# Antibody Fv variants against a YCII-related domain-containing protein

Target, a YCII-related domain-containing protein: MKYFAALAPMKDAQKSKEYRQQHLDFLKEQREAGHVFMYGRFADGAGGLVIYRGESLEAVEALVRQDPYVTSGARHYEVHEWDMQTDYTIQA

Starting Fv, numbered sequentially along each chain: VH: QVQLVQSGAEVKKPGASVKVSCKASGYTFENYVINWVRQAPGQGLEWMGWIAISSGSTDYAQKVQGRVTMTADTSTSTAYMDLRSLRSDDTAVYYCARGLSETSNEDEEVWGQGTTVTVSS VL: DIVMTQTPLSLSVTPGQPASISCKSSQSLQVSYGRHFLYWYLQKPGQPPQLLIYEDSNRLSGVPDRFSGSGSGTDFTLKISRVEAEDVGIYYCMQMLHEFETFGQGTKVEIK

Every structure and binding outcome here was computed, with no experimental measurement behind it.

## VH S to G at position 54 and VL Y to D at position 33

Predicted binding was far weaker for this double mutant than for the starting Fv, the first working design. VH S54 had hydrogen-bonded to target E18 and Q22, and VL Y33 had rested against target P9. The mutant could not be placed reliably, so the costs of losing the hydroxyl and the ring remained unresolved.

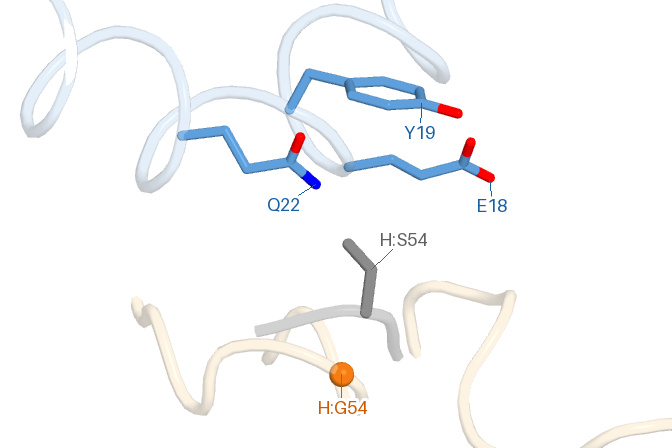
VH S to G at position 54, with the old side chain gray, the new residue orange and target E18, Y19 and Q22 blue. In every panel, a dashed line is a polar contact in that particular model; only those that persist from model to model count as bonds in the text.

## VL E to D at position 99

Shortening this acidic side chain was predicted to be tolerated. Like glutamate, aspartate lay against target K17 and formed salt bridges with R20 and R41, suggesting that charge mattered more than length. Without a gain, the working design kept glutamate.

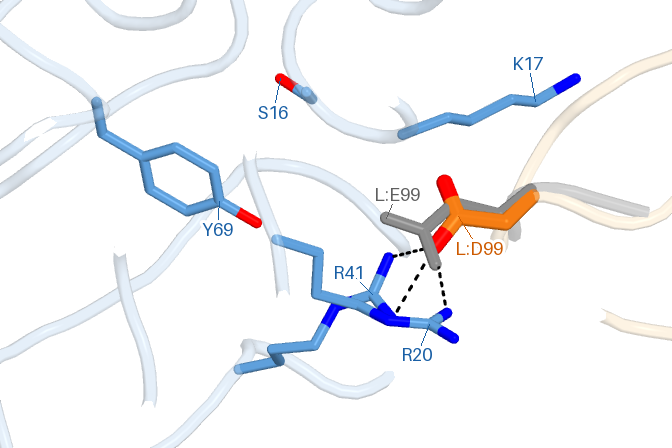
VL E to D at position 99, near target K17, R20 and R41.

## VH E to W at position 102

Tryptophan here was predicted to be severely damaging. The CDR-H3 glutamate had only grazed target K11 and D12, so lost contacts did not explain the result. The bulky ring may have disturbed the loop, but no dependable complex was obtained.

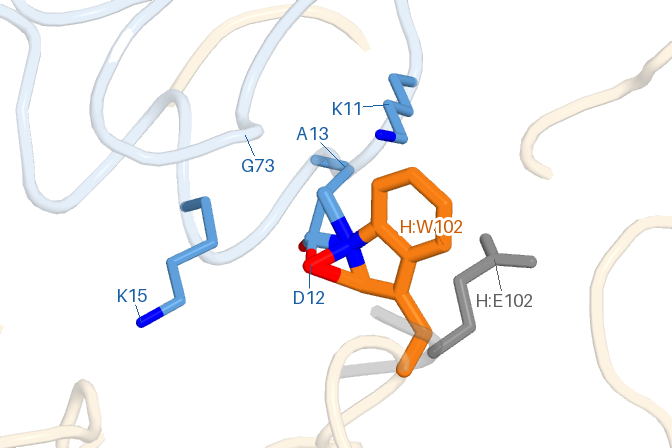
VH E to W at position 102, near target K11, D12 and K15.

## VH S to G at position 54 and VL E to D at position 99

This pair weakened predicted binding and left the binding mode uncertain. Because the VL mutation had been tolerated alone, the likelier cause was the VH glycine, which removed the hydroxyl that bonded to target E18 and Q22 and may have loosened CDR-H2.

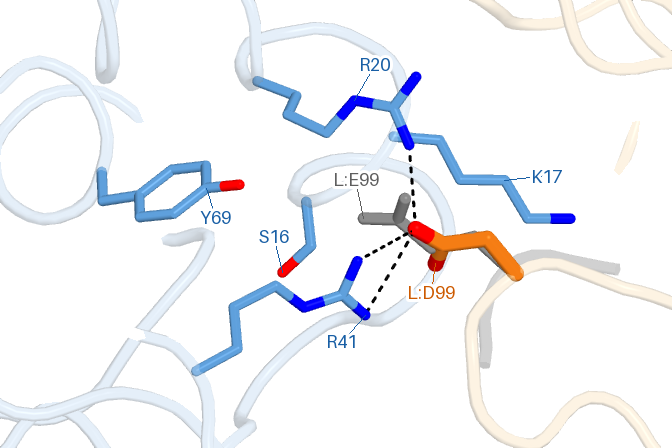
VL E to D at position 99, with target K17, R20 and R41.

## VH Y to I at position 32 and VH S to M at position 57

Together, these mutations were predicted to be damaging. VH Y32 had made only marginal contact with target E18, as had VH S57 with target Q21. With no trustworthy model of the mutant complex, the contacts offered no explanation.

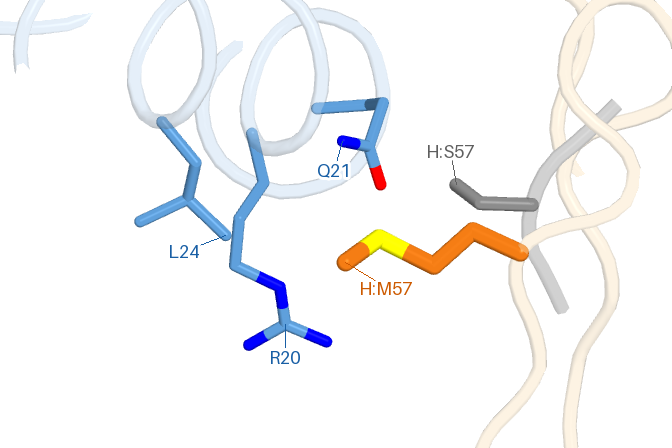
VH S to M at position 57, near target R20, Q21 and L24.

## VH T to I at position 103

Predicted binding was weaker with isoleucine. Threonine had lain against target K11 and hydrogen-bonded to D12 and K15, whereas isoleucine made only packing contacts, with target D12 and G73. The hydrogen bond from VH N31 to target Y19 also disappeared. This charged patch appeared to favor a hydroxyl over extra hydrocarbon.

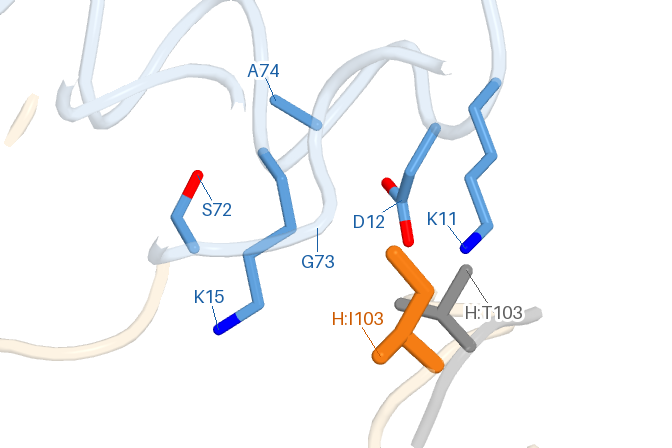
VH T to I at position 103, near target K11, D12, K15 and G73.

## VL Y to S at position 33

Serine made predicted binding much weaker. The tyrosine had packed against target P9, and without it no convincing complex emerged. Aromatic rings pair well with proline, so losing that surface plausibly explained this result and contributed to that of the earlier mutant carrying aspartate here.

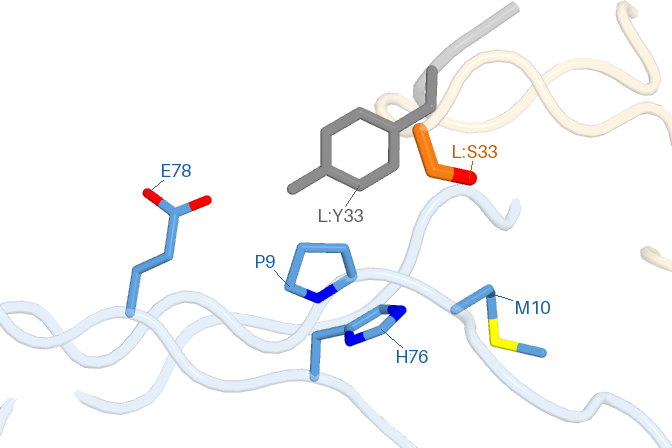
VL Y to S at position 33, near target P9 and M10.

## VH V to K at position 33 and VL E to N at position 101

This combination was predicted to be highly damaging. VH V33 had nestled against target K17 and E18, its backbone bonding to E18, while VL E101 had formed a salt bridge with target K17. The new lysine may have crowded or repelled target K17, although the mutant's placement was unreliable and neither mutation was isolated.

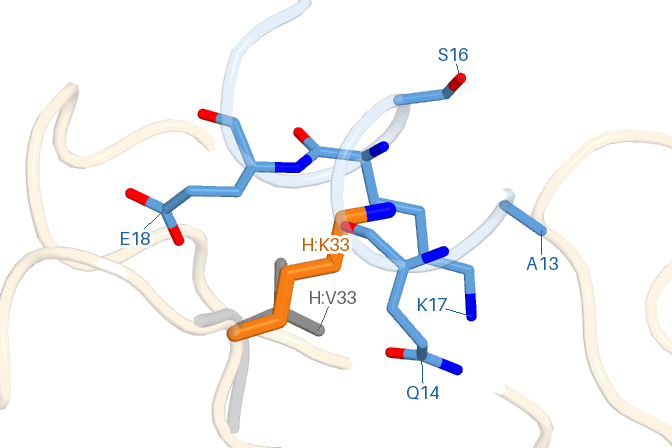
VH V to K at position 33, overlaid on the earlier design's pose, near target Q14, K17 and E18.

## VH S to Q at position 55 and VL R to W at position 35

Predicted binding was far weaker with this pair. VH S55 had sat against target Q21, and VL R35 had contacted target K11 and hydrogen-bonded to the backbone of target M10 and K11. No credible complex showed what replaced these contacts or which mutation was responsible.

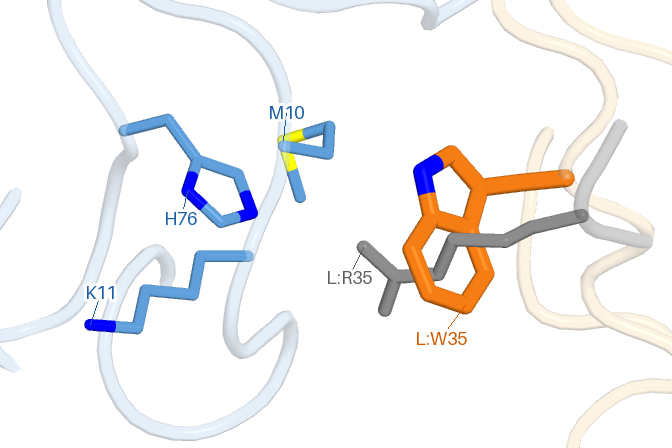
VL R to W at position 35, overlaid on the earlier design's pose, near target M10, K11 and H76.

## VH S to D at position 57

Aspartate was predicted to be advantageous, and this mutant became the working design. Serine had only brushed target Q21, whereas aspartate packed against it and formed a salt bridge with target R20. The gain probably came from giving that arginine another acidic partner alongside VH D59.

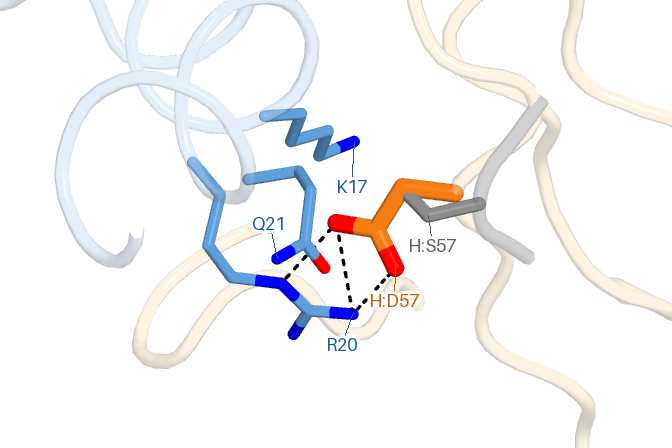
VH S to D at position 57, near target K17, R20 and Q21.

## VH V to R at position 33 and VH L to Y at position 100

Against the new working design, predicted binding was much weaker. VH V33 had fitted against target K17 and E18, while VH L100 had scarcely reached target Q14. The mutant gave no reliable complex. As with lysine, a long cation at VH position 33 seemed poorly suited, though the tyrosine could also have contributed.

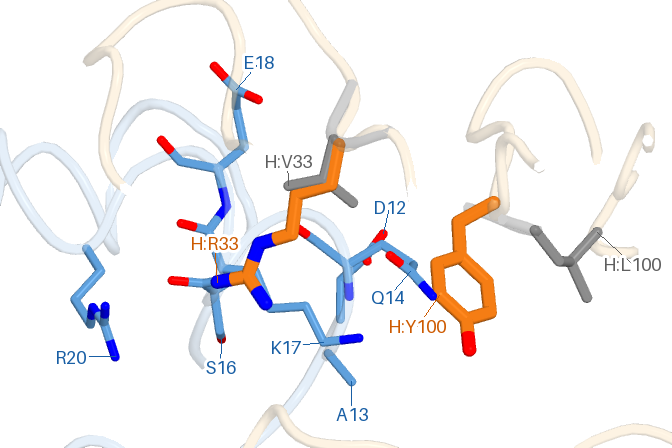
VH V to R at position 33 and L to Y at position 100, overlaid on the earlier design's pose, near target Q14, K17 and E18.

## VL E to L at position 101

Leucine left predicted binding essentially unchanged and was not retained. The salt bridge to target K17 gave way to a glancing contact with Q14, and the Fv shifted. VH V33, N35 and W50 gained contacts with target Q14, perhaps offsetting those that VH W50, D57 and T103 lost with target R20, Q21 and D12, respectively.

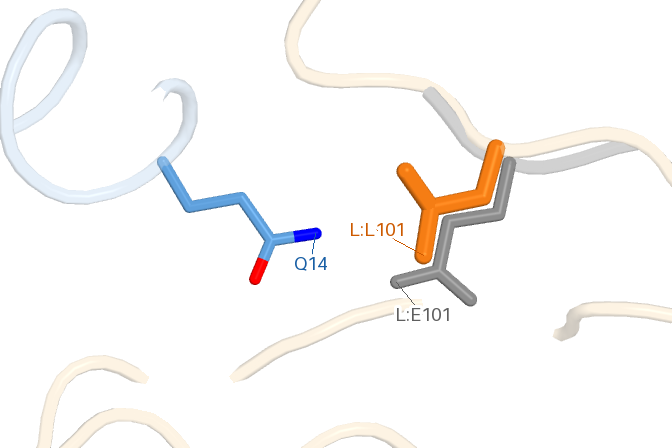
VL E to L at position 101, with the old binder overlaid on the new pose, near target Q14.

## VH G to P at position 99

Predicted binding was stronger with proline, which entered the working design. Glycine had hardly met target Q14, but the proline ring packed against it. Target Q14 also gained packing from VH Y32 and a backbone hydrogen bond from VH V33, and VL Y33 regained contact with target P9. Besides adding surface, proline may have stiffened the base of CDR-H3.

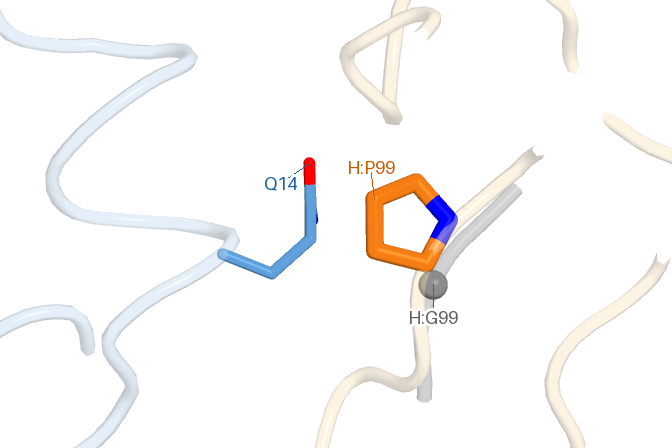
VH G to P at position 99, near target Q14.

## VH L to S at position 100

This mutation was predicted to be damaging. Both leucine and serine only skimmed target Q14, so target contacts did not account for the loss. Leucine may instead have supported the shape of the loop.

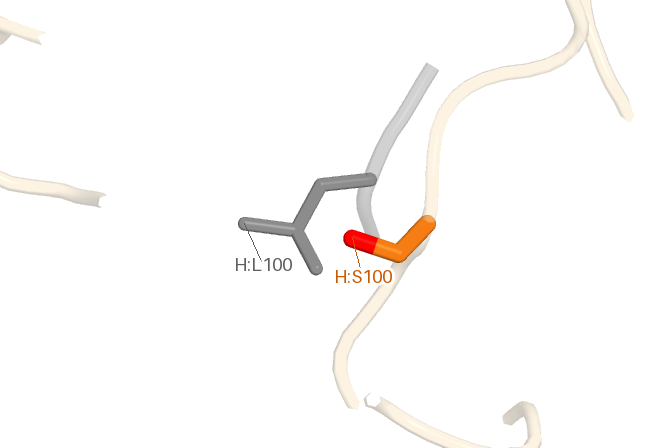
VH L to S at position 100, with no target residue close enough to draw.

## VL R to W at position 35 and VL M to E at position 96

The pair strengthened predicted binding, and both mutations were carried forward. Tryptophan traded arginine's hydrogen bonds to the target backbone for packing along target M10, K11, D12 and A13. Glutamate formed a salt bridge with target K17, where methionine had only lightly touched target A13 and K17.

Nearby, VL V31 and S32 engaged target D44, and a close approach of like charges between VH E102 and target D12 disappeared. VL S32 lost its bond to target A46, and VL F37 its contact with target A13. Neither mutation could be credited alone, particularly as the same tryptophan had appeared in an earlier, unfavorable pair.

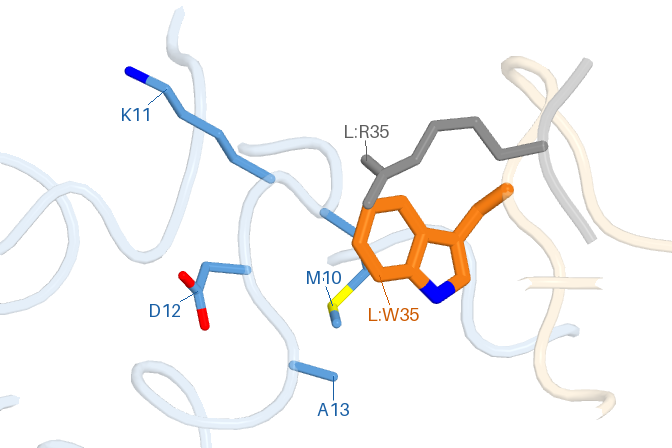
VL R to W at position 35, near target M10, K11, D12 and A13.

## VH T to E at position 58 and VL E to R at position 99

These mutations were predicted to be severely damaging, and the complex became ill defined. The VH T58 backbone had hydrogen-bonded to target R20, while VL E99 had lain against target K17 and paired with R41. Charge reversal beside these basic residues was a plausible cause, but was not tested separately.

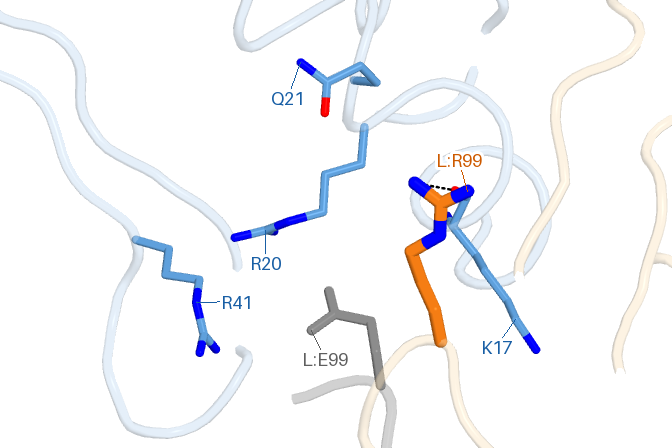
VL E to R at position 99, near target K17, R20 and R41.

## VH I to D at position 53

Aspartate was predicted to be neutral, and isoleucine stayed in the working design. Both residues hydrogen-bonded to target E18 through their backbone, which probably explained why such different side chains were interchangeable.

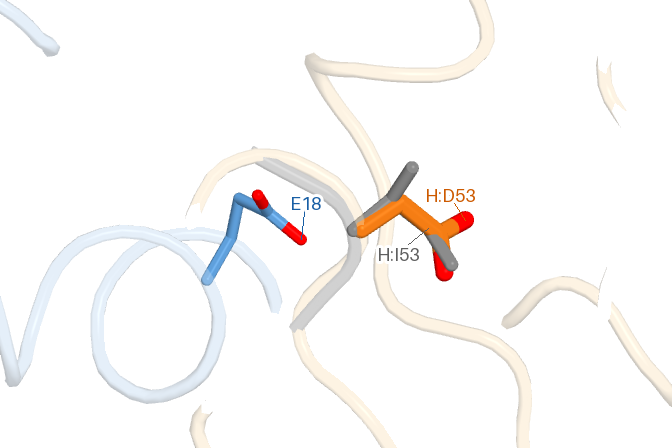
VH I to D at position 53, near target E18.

## VL S to T at position 32

Predicted binding was about the same with threonine, which was not adopted. Serine had hydrogen-bonded to target D44, whereas threonine held no persistent contact. VL V31 and Y33 lost packing against target D44 and L7, respectively, but new hydrogen bonds from VL Y33 to the backbone of target M10 and A46 may have compensated.

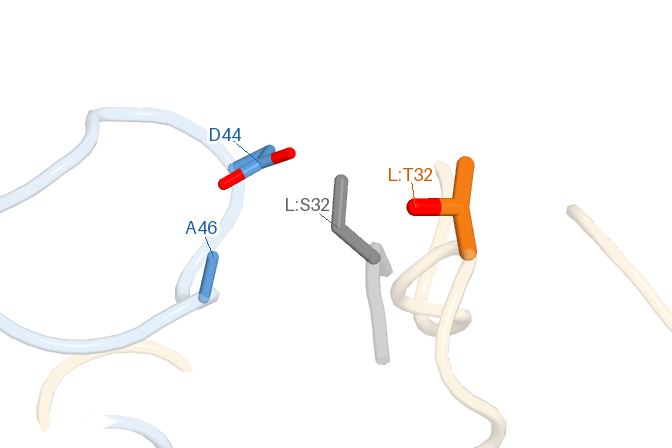
VL S to T at position 32, near target D44 and A46.

## Final design and predicted preferences

The best design overall had this sequence: VH: QVQLVQSGAEVKKPGASVKVSCKASGYTFENYVINWVRQAPGQGLEWMGWIAISSGDTDYAQKVQGRVTMTADTSTSTAYMDLRSLRSDDTAVYYCARPLSETSNEDEEVWGQGTTVTVSS VL: DIVMTQTPLSLSVTPGQPASISCKSSQSLQVSYGWHFLYWYLQKPGQPPQLLIYEDSNRLSGVPDRFSGSGSGTDFTLKISRVEAEDVGIYYCMQELHEFETFGQGTKVEIK

It carried S to D at position 57 and G to P at position 99 in VH, with R to W at position 35 and M to E at position 96 in VL. Its predicted binding was far stronger than that of the starting Fv, and its interface was modelled with confidence.

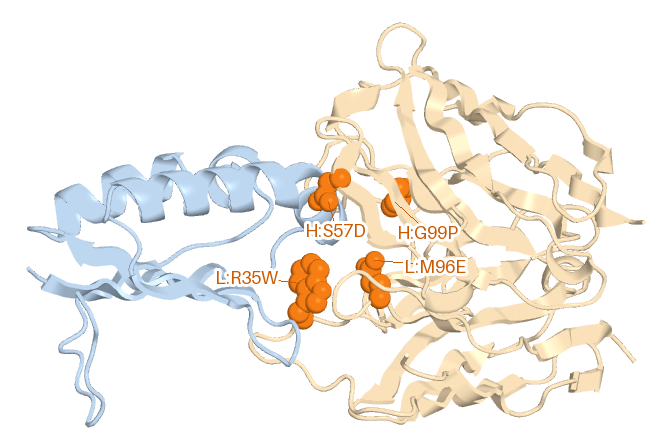
The whole final complex, with the target pale blue, the binder pale orange and side chains that differ from the start as orange spheres.

The predictions favored acidic side chains facing the target's basic residues: VH D57 and D59 at target R20, VL E96 at target K17, and either acid at VL position 99 for target R41. VL E101 also paired with target K17, although leucine had been tolerated there.

Around these charges, the preferred packing came from compact VH V33 against target K17 and E18, VH P99 against target Q14, and aromatic rings. VH W50 covered target K17 and R20, VL Y33 met target P9, and VL W35, favored only in combination with VL E96, lay along target M10 to A13. Small hydroxyl residues suited VH position 54, facing target E18 and Q22, and VH position 103, facing target D12 and K15.

Single mutants argued against removing the VL Y33 ring or the VH T103 hydroxyl. They also disfavored serine at VH position 100 and tryptophan at VH position 102, despite sparse target contact at those sites. Double mutants suggested, less directly, avoiding glycine at VH position 54 and positive charge at VH position 33 or VL position 99.